# Reworking a nanobody against an Apansporoblastina protein

The target was a ribosomal protein eL8/eL30/eS12/Gadd45 domain-containing protein from Apansporoblastina.

Target sequence: MAKKITKQTGISTQLPLAMRTGKFAAGFKRTLLNIIKNKAQCVIVAANIPEDMRRLLEYYCVLSNNTPMKFYEGSNNELSVLAGLKFRTSVISILDQGEADLIGQAE

Starting nanobody, numbered sequentially along the chain: DVQLQASGGGSVQAGGSLRLSCVASQNIDDLDFVGWYRQVPGSQRERVALIVLDIILYAGSVEGRFTISRDNAKNSIYLQMNNLKPEDSAVYYCRAYLGDDYWGQGTQVTVSS

In silico complex, binder last:
């Protein structure tokens, strides 16, 4: 698997739109389940995600027809603020990007 | 915030067994993952065992000797340590993740030759 991580210049703009107009699940467990069930269009991951969690997500994303992982340059706190969530999370799965363009953006 | 309290450490002879316990302030199934780490002074903390959903991960050095388990009714996880070796001597910490890291204060395990 390619390990090159590309900063998503569009995540700061597109994720709030996806959260407002699309469908998502926040949190590691819910996201992992959505990946396994092939429900996730992409997965947004904070820069400070624990390595054990990142490796598991990568593994299952490959198994689920290479579900895209998009790495956000900010921390779990910054990701949660960007997404408008009332709790901290290191990962968000996007089930339906709605009006956003997260899937079409480079990696 | 998640509160964690580890216990069950002690001194044993090589080949002996110990069972560690960690009580969380909330149900284990509500946490993203839980597990055990250990640290010898002067070294980095290393993973011993993790539970994520129904997936269990062990460090290679403990596989076959240690068993992690959970009891949701008691908000607890356990580490059964069998066939202990002197190199297993360390402070053992329980870890939980729920949007951020939470650590217990640790419990000392000492294995004598």
């Amino acid at each position: 698997m390619a390990k090159k991580i590309t900063k998503q210049t569009g995540i700061s703009t597109q994720l709030p739109l996806a959260m407002r107009t699309g469908k998502f699940a926040a949190g590691f467990k819910r996201t992992l389940l959505n990946i396994i069930k092939n429900k996730a269009q992409c997965v947004i991951v904070a820069a400070n995600i624990p390595e054990d969690m990142r490796r598991l997500l990568e593994y299952y994303c490959v198994l689920s027809n290479n579900t895209p992982m998009k790495f956000y340059e900010g921390s779990n706190n910054e990701l949660s603020v960007l997404a408008g969530l009332k709790f901290r999370t290191s990962v968000i799965s996007i089930l339906d990007q709605g009006e956003a363009d997260l899937i079409g953006q480079a990696e | 915030d998640v509160q964690l309290q580890a216990s069950g450490g002690g001194s044993v002879q090589a080949g002996g067994s110990l069972r560690l316990s960690c009580v969380a302030s909330q149900n284990i199934d509500d946490l993203d993952f839980v597990g055990w780490y250990r640290q010898v002074p002067g070294s980095q903390r290393e993973r011993v065992a993790l539970i994520v959903l129904d997936i269990i991960l062990y460090a290679g050095s403990v596989e076959g000797r240690f068993t992690i388990s959970r009891d949701n009714a008691k908000n607890s996880i356990y580490l059964q340590m069998n066939n202990l070796k002197p190199e297993d001597s360390a402070v053992y910490y329980c870890r939980a993740y729920l949007g951020d890291d939470y650590w217990g204060q640790g419990t000392q395990v000492t294995v004598s030759s």

All structures and effects on binding were computed, not measured.

## Trial 1: Asp100Gln

When introduced into this binder, Asp100Gln was predicted to impair binding. Asp100, in CDR3, had lain against the target's loop residue Arg88 and formed a salt bridge with it. Neutral glutamine cannot make that ion pair, which may be part of the reason, but the variant could not be placed reliably on the target.

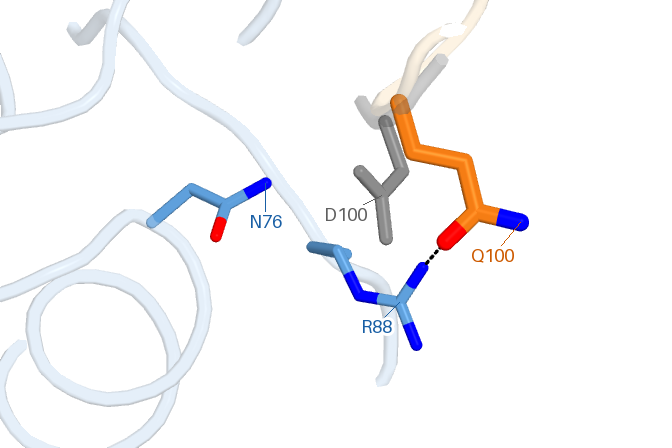
Asp100Gln near target Asn76 and Arg88, with the old side chain gray, the new one orange and target residues blue. The close-ups each come from a single predicted structure, whose polar contacts are dashed; only those that persist from model to model count as bonds in the text.

## Trial 2: Asp29Phe

Grafting Asp29Phe onto the working design, still the starting sequence, loosened its modelled grip. This CDR1 residue had made a backbone hydrogen bond to target Lys29. The swap left no trustworthy complex, though losing a negative charge near a lysine could have mattered.

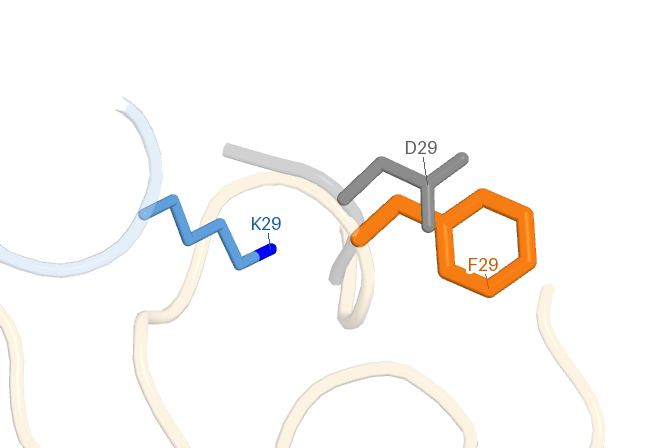
Asp29Phe beside target Lys29.

## Trial 3: Asp100Arg

With Asp100Arg, the binder was expected to bind less avidly. The swap replaced the salt-bridge partner of target Arg88 with another positive charge. Repulsion is plausible, although the binding geometry was too uncertain to show it.

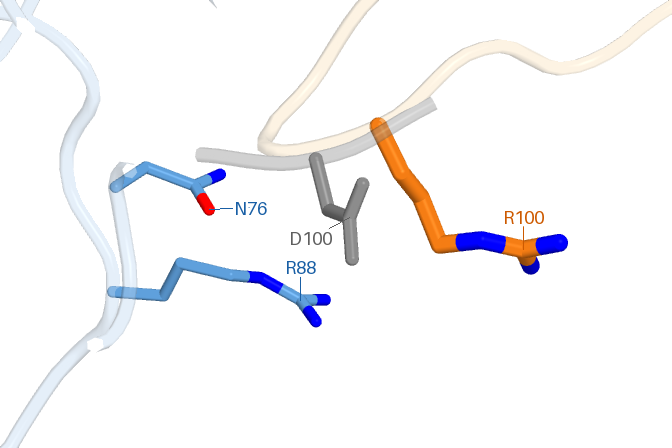
Asp100Arg with target Asn76 and Arg88.

## Trial 4: Asp29Asn

Introducing Asp29Asn weakened predicted binding. Asparagine is close to aspartate in shape and could in principle keep the backbone bond to target Lys29, yet no dependable model emerged. Both replacements here removed the charge, hinting that it helped in this design.

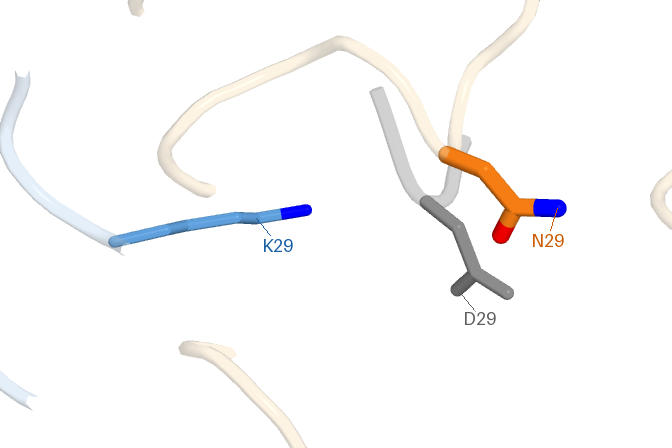
Asp29Asn next to target Lys29.

## Trial 5: Asp100Glu

Asp100Glu slackened the working design's computed hold, and left its position on the target unclear. Glutamate retained the charge that had paired with target Arg88 but added a methylene. Since all three replacements were longer than aspartate, I suspect reach mattered as well as charge.

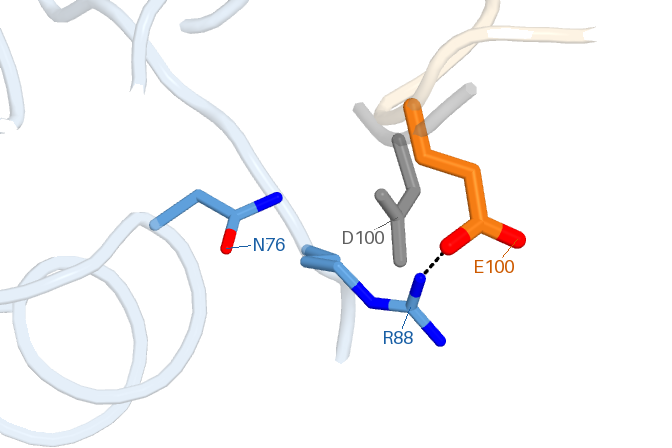
Asp100Glu alongside target Asn76 and Arg88.

## Trial 6: Tyr97Ser

Carrying Tyr97Ser, the binder was predicted to bind less tightly. In CDR3, Tyr97 had rested on target Pro50 and Met53 and hydrogen-bonded to target Ser90. The variant gave no reliable structure, but serine probably offered too little surface to cover those nonpolar side chains.

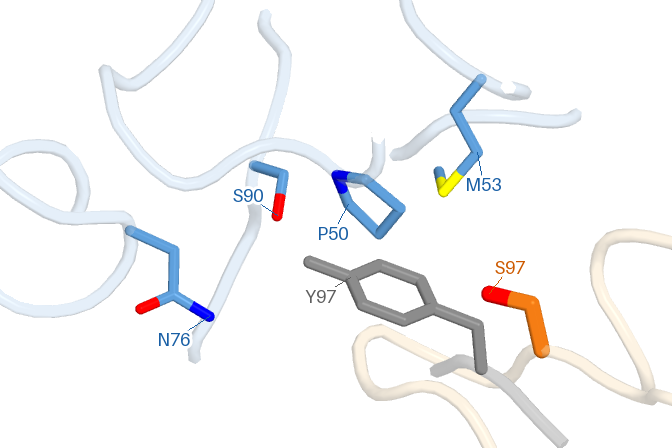
Tyr97Ser among target Pro50, Met53, Asn76 and Ser90.

## Trial 7: Leu31Pro

Once introduced, Leu31Pro impaired modelled binding. The backbone of Leu31, in CDR1, had hydrogen-bonded to target Lys29. Proline restricts the backbone and lacks an amide hydrogen, so it may have distorted the loop, though the new complex was too doubtful to tell.

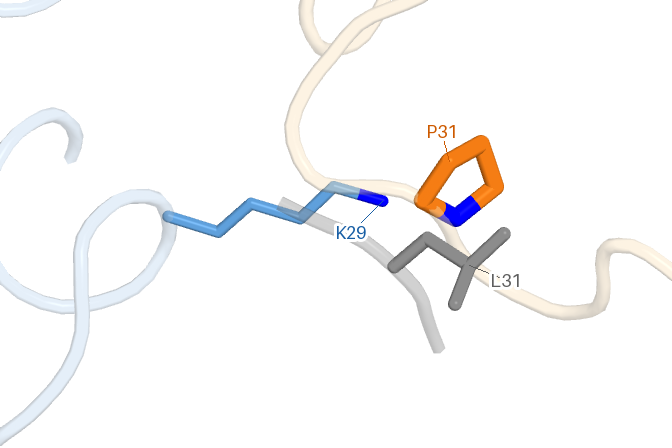
Leu31Pro near target Lys29.

## Trial 8: Gly99Glu

Grafting Gly99Glu onto the working design greatly strengthened its predicted grip. Gly99, in CDR3, had offered only a backbone hydrogen bond to target Asn76. Glutamate kept that bond and laid its side chain against target Arg88, where a negative charge would plausibly be welcome.

Elsewhere, binder Asp100 stopped packing against that arginine, binder Phe33 reached target Pro50, and binder Leu57 left target Leu56. The swap was carried forward.

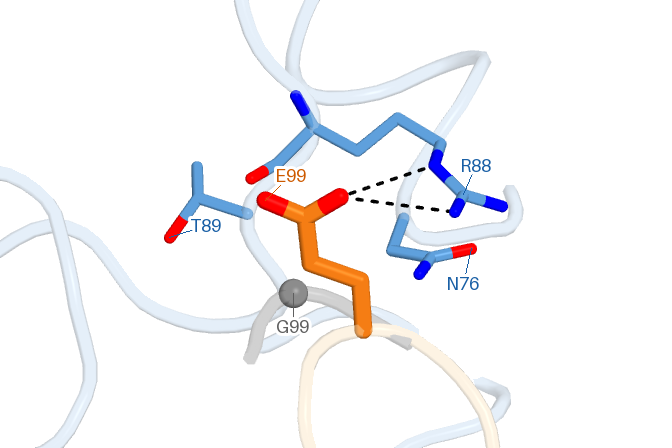
Gly99Glu with target Asn76, Arg88 and Thr89.

## Trial 9: Ile55Asn

With Ile55Asn, the binder was expected to bind far less avidly. Ile55, in CDR2, had leaned on Tyr60 in a target helix. No credible arrangement was found for the variant; presumably a polar amide was a poor substitute for hydrocarbon against that ring.

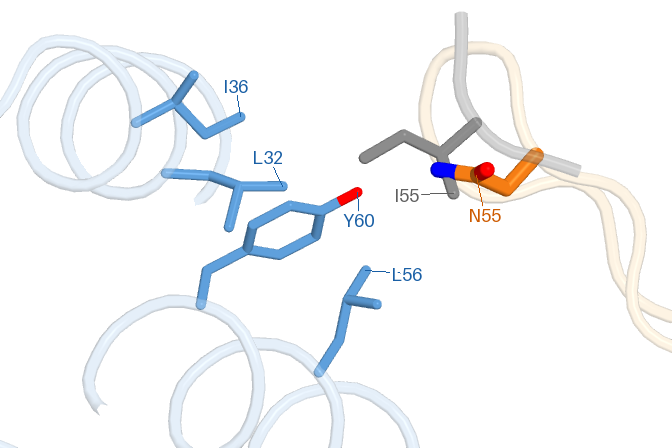
Ile55Asn facing target Leu32, Ile36, Leu56 and Tyr60.

## Trial 10: Glu99Tyr

Introducing Glu99Tyr severely impaired predicted binding. Glutamate had contacted target Asn76 through the backbone and lain along target Arg88, whereas the tyrosine variant could not be positioned with confidence. The earlier gain over glycine therefore probably reflected a flexible, acidic side chain more than added bulk.

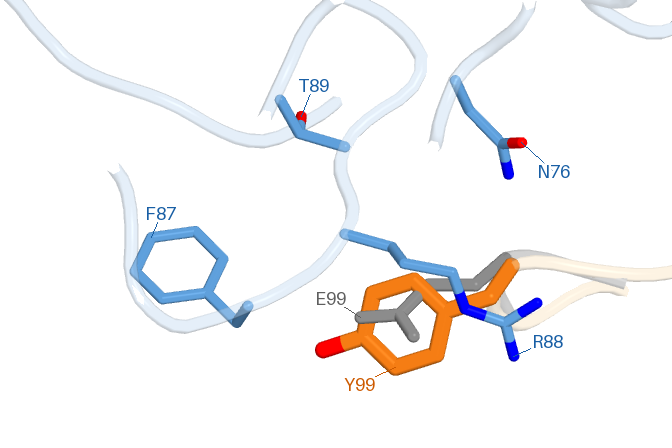
Glu99Tyr beside target Asn76, Phe87, Arg88 and Thr89.

## Trial 11: Val52Tyr

Val52Tyr sharply loosened the working design's modelled grip. This CDR2 valine had nestled against the target's helical residues Phe28 and Leu56. A tyrosine ring may simply have been too large for the space, although no clear structure was available to confirm a clash.

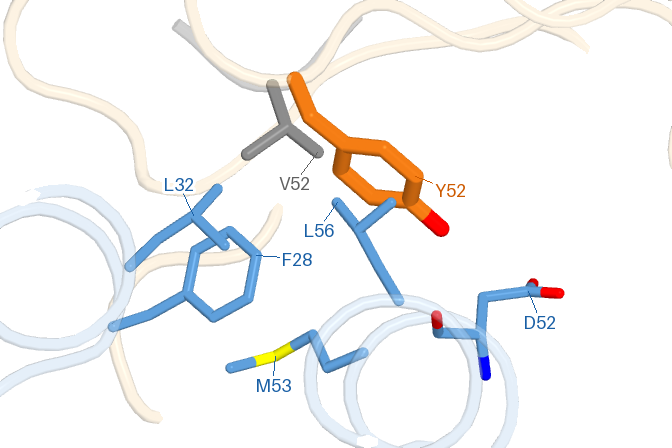
Val52Tyr among target Phe28, Leu32, Asp52, Met53 and Leu56.

## Trial 12: Tyr97Trp

With Tyr97Trp, the binder was predicted to bind more avidly. Tryptophan kept the contacts with target Pro50 and Met53 but gave up the hydrogen bond to target Ser90. Meanwhile, binder Glu99 came up against Ser90 and gained a backbone hydrogen bond to target Arg88.

The broader ring probably covered the nonpolar patch better, and the tyrosine hydroxyl appeared dispensable. Trp97 joined Glu99 in the working design.

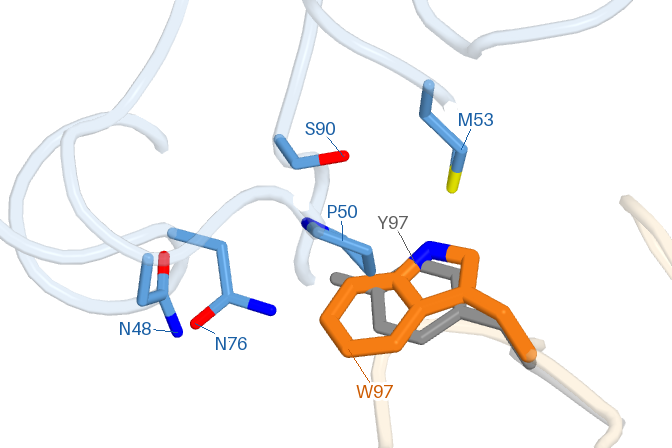
Tyr97Trp with target Asn48, Pro50, Met53, Asn76 and Ser90.

## Trial 13: Leu53Asp

When introduced, Leu53Asp greatly weakened computed binding. The CDR2 leucine had spanned target Lys29, Leu32 and Leu33; aspartate touched only the lysine. Binder Val52 traded target Leu56 for Leu32, binder Asp29 lost its backbone bond to target Lys29, and binder Leu50 left target Asp52. Despite the nearby lysine, this site seemed to call for a hydrophobic side chain.

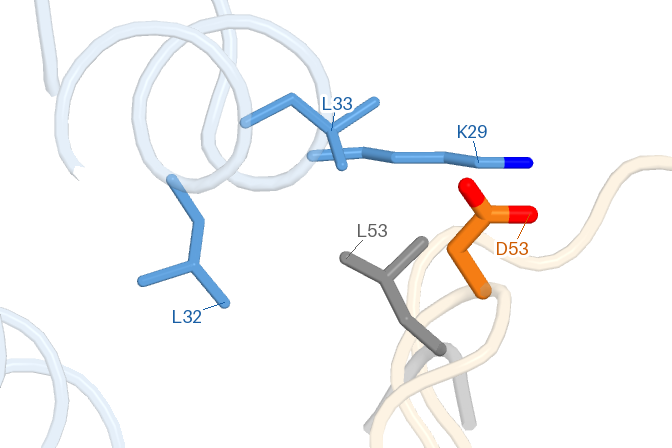
Leu53Asp against target Lys29, Leu32 and Leu33.

## Trial 14: Phe33Thr

Grafting on Phe33Thr cost the working design much of its predicted grip. Phe33, in CDR1, had covered target Pro50 and Met53; threonine kept Met53 but exchanged Pro50 for target Phe28.

The salt bridge from framework Arg47 to target Asp52 disappeared, as did binder Leu50's contact with that aspartate and binder Glu99's backbone bond to target Asn76. A short, partly polar residue perhaps failed to seat the binder in the same way.

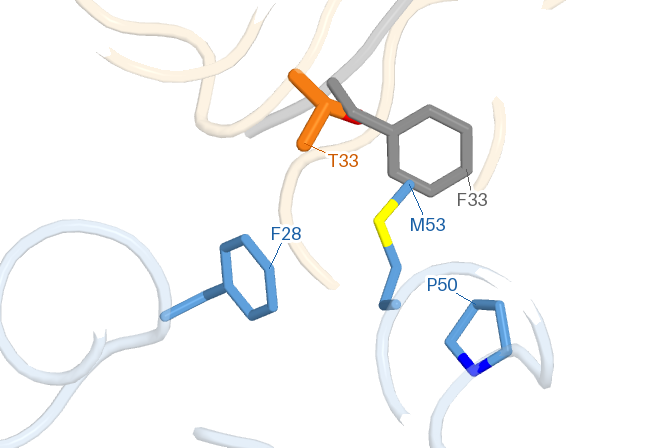
Phe33Thr near target Phe28, Pro50 and Met53.

## Trial 15: Trp97Leu

With Trp97Leu, the binder was expected to bind much less avidly, and no convincing complex remained. Tryptophan had covered target Pro50 and Met53. Because both leucine and serine fared worse than the aromatics they replaced, a broad ring seemed to matter beyond hydrophobicity alone.

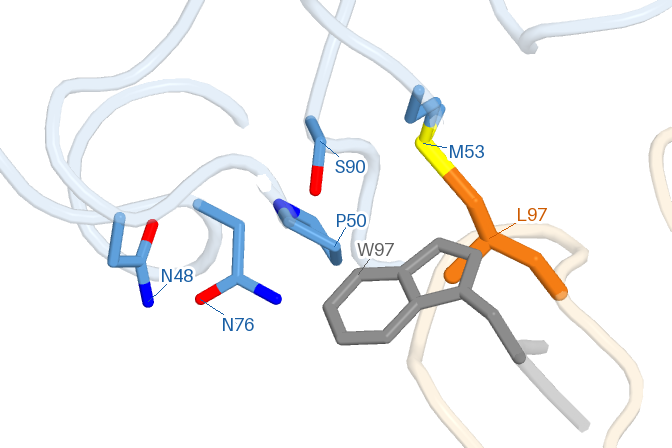
Trp97Leu beside target Asn48, Pro50, Met53, Asn76 and Ser90.

## Trial 16: Phe33Leu

Introducing Phe33Leu improved predicted binding, and the swap was kept. Unlike threonine, leucine preserved the contacts with both target Pro50 and Met53. Binder Asp32 also reached target Met53, and binder Leu53 reached target Phe28.

Against that, binder Asp29 and Leu31 lost their backbone bonds to target Lys29, framework Tyr37 lost its hydrogen bond to target Asp52, and binder Arg47 came close to the like-charged target Arg55. A smaller hydrophobe may have allowed a snugger fit, but these mixed changes did not fully explain the gain.

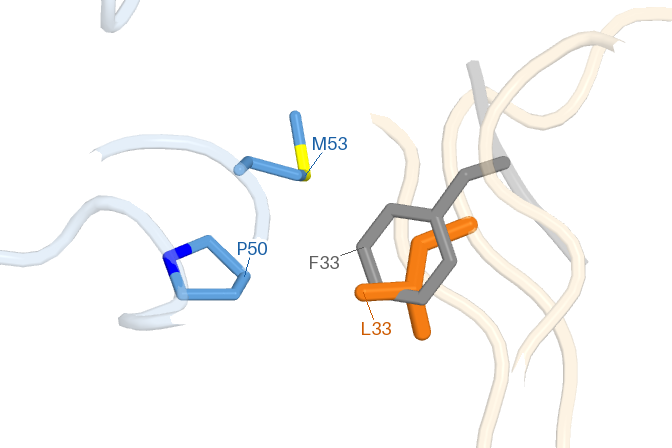
Phe33Leu against target Pro50 and Met53.

## The final design

The best design combined Phe33Leu, Tyr97Trp and Gly99Glu. It was predicted to bind far better than the starting nanobody, with a confidently modelled interface.

Final sequence: DVQLQASGGGSVQAGGSLRLSCVASQNIDDLDLVGWYRQVPGSQRERVALIVLDIILYAGSVEGRFTISRDNAKNSIYLQMNNLKPEDSAVYYCRAWLEDDYWGQGTQVTVSS

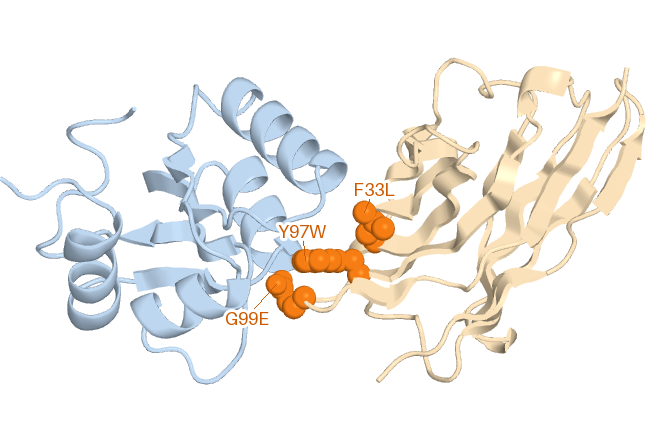
The final complex, with the target pale blue, the binder pale orange and the changed side chains as orange spheres.

## What this target wants

The predictions favored nonpolar cover for target Pro50 and Met53, from a large aromatic at binder position 97 and a leucine at 33. In the final model, Trp97 also extended to target Asn48 and Ile49.

On the target's helices, they favored aliphatic CDR2 residues: a compact Val52 against Phe28 and Leu56, Leu53 against Phe28 and Lys29, and Ile55, which ended up against Leu56.

Near the target's Arg88 loop, acidic residues were preferred. Binder Glu99 hydrogen-bonded to target Asn76 and Ser90 while lying along Arg88 and Thr89, and the shorter binder Asp100 supplied the salt bridge to Arg88. Framework Arg47 paired with target Asp52, though it was never varied.

The predictions argued against polar replacements at binder positions 33, 53 and 55, tyrosine at 52 or 99, nonaromatic residues at 97, and lengthening Asp100. Replacing Asp29 or putting proline at 31 was also disfavored in the starting design, although the final model did without their backbone bonds.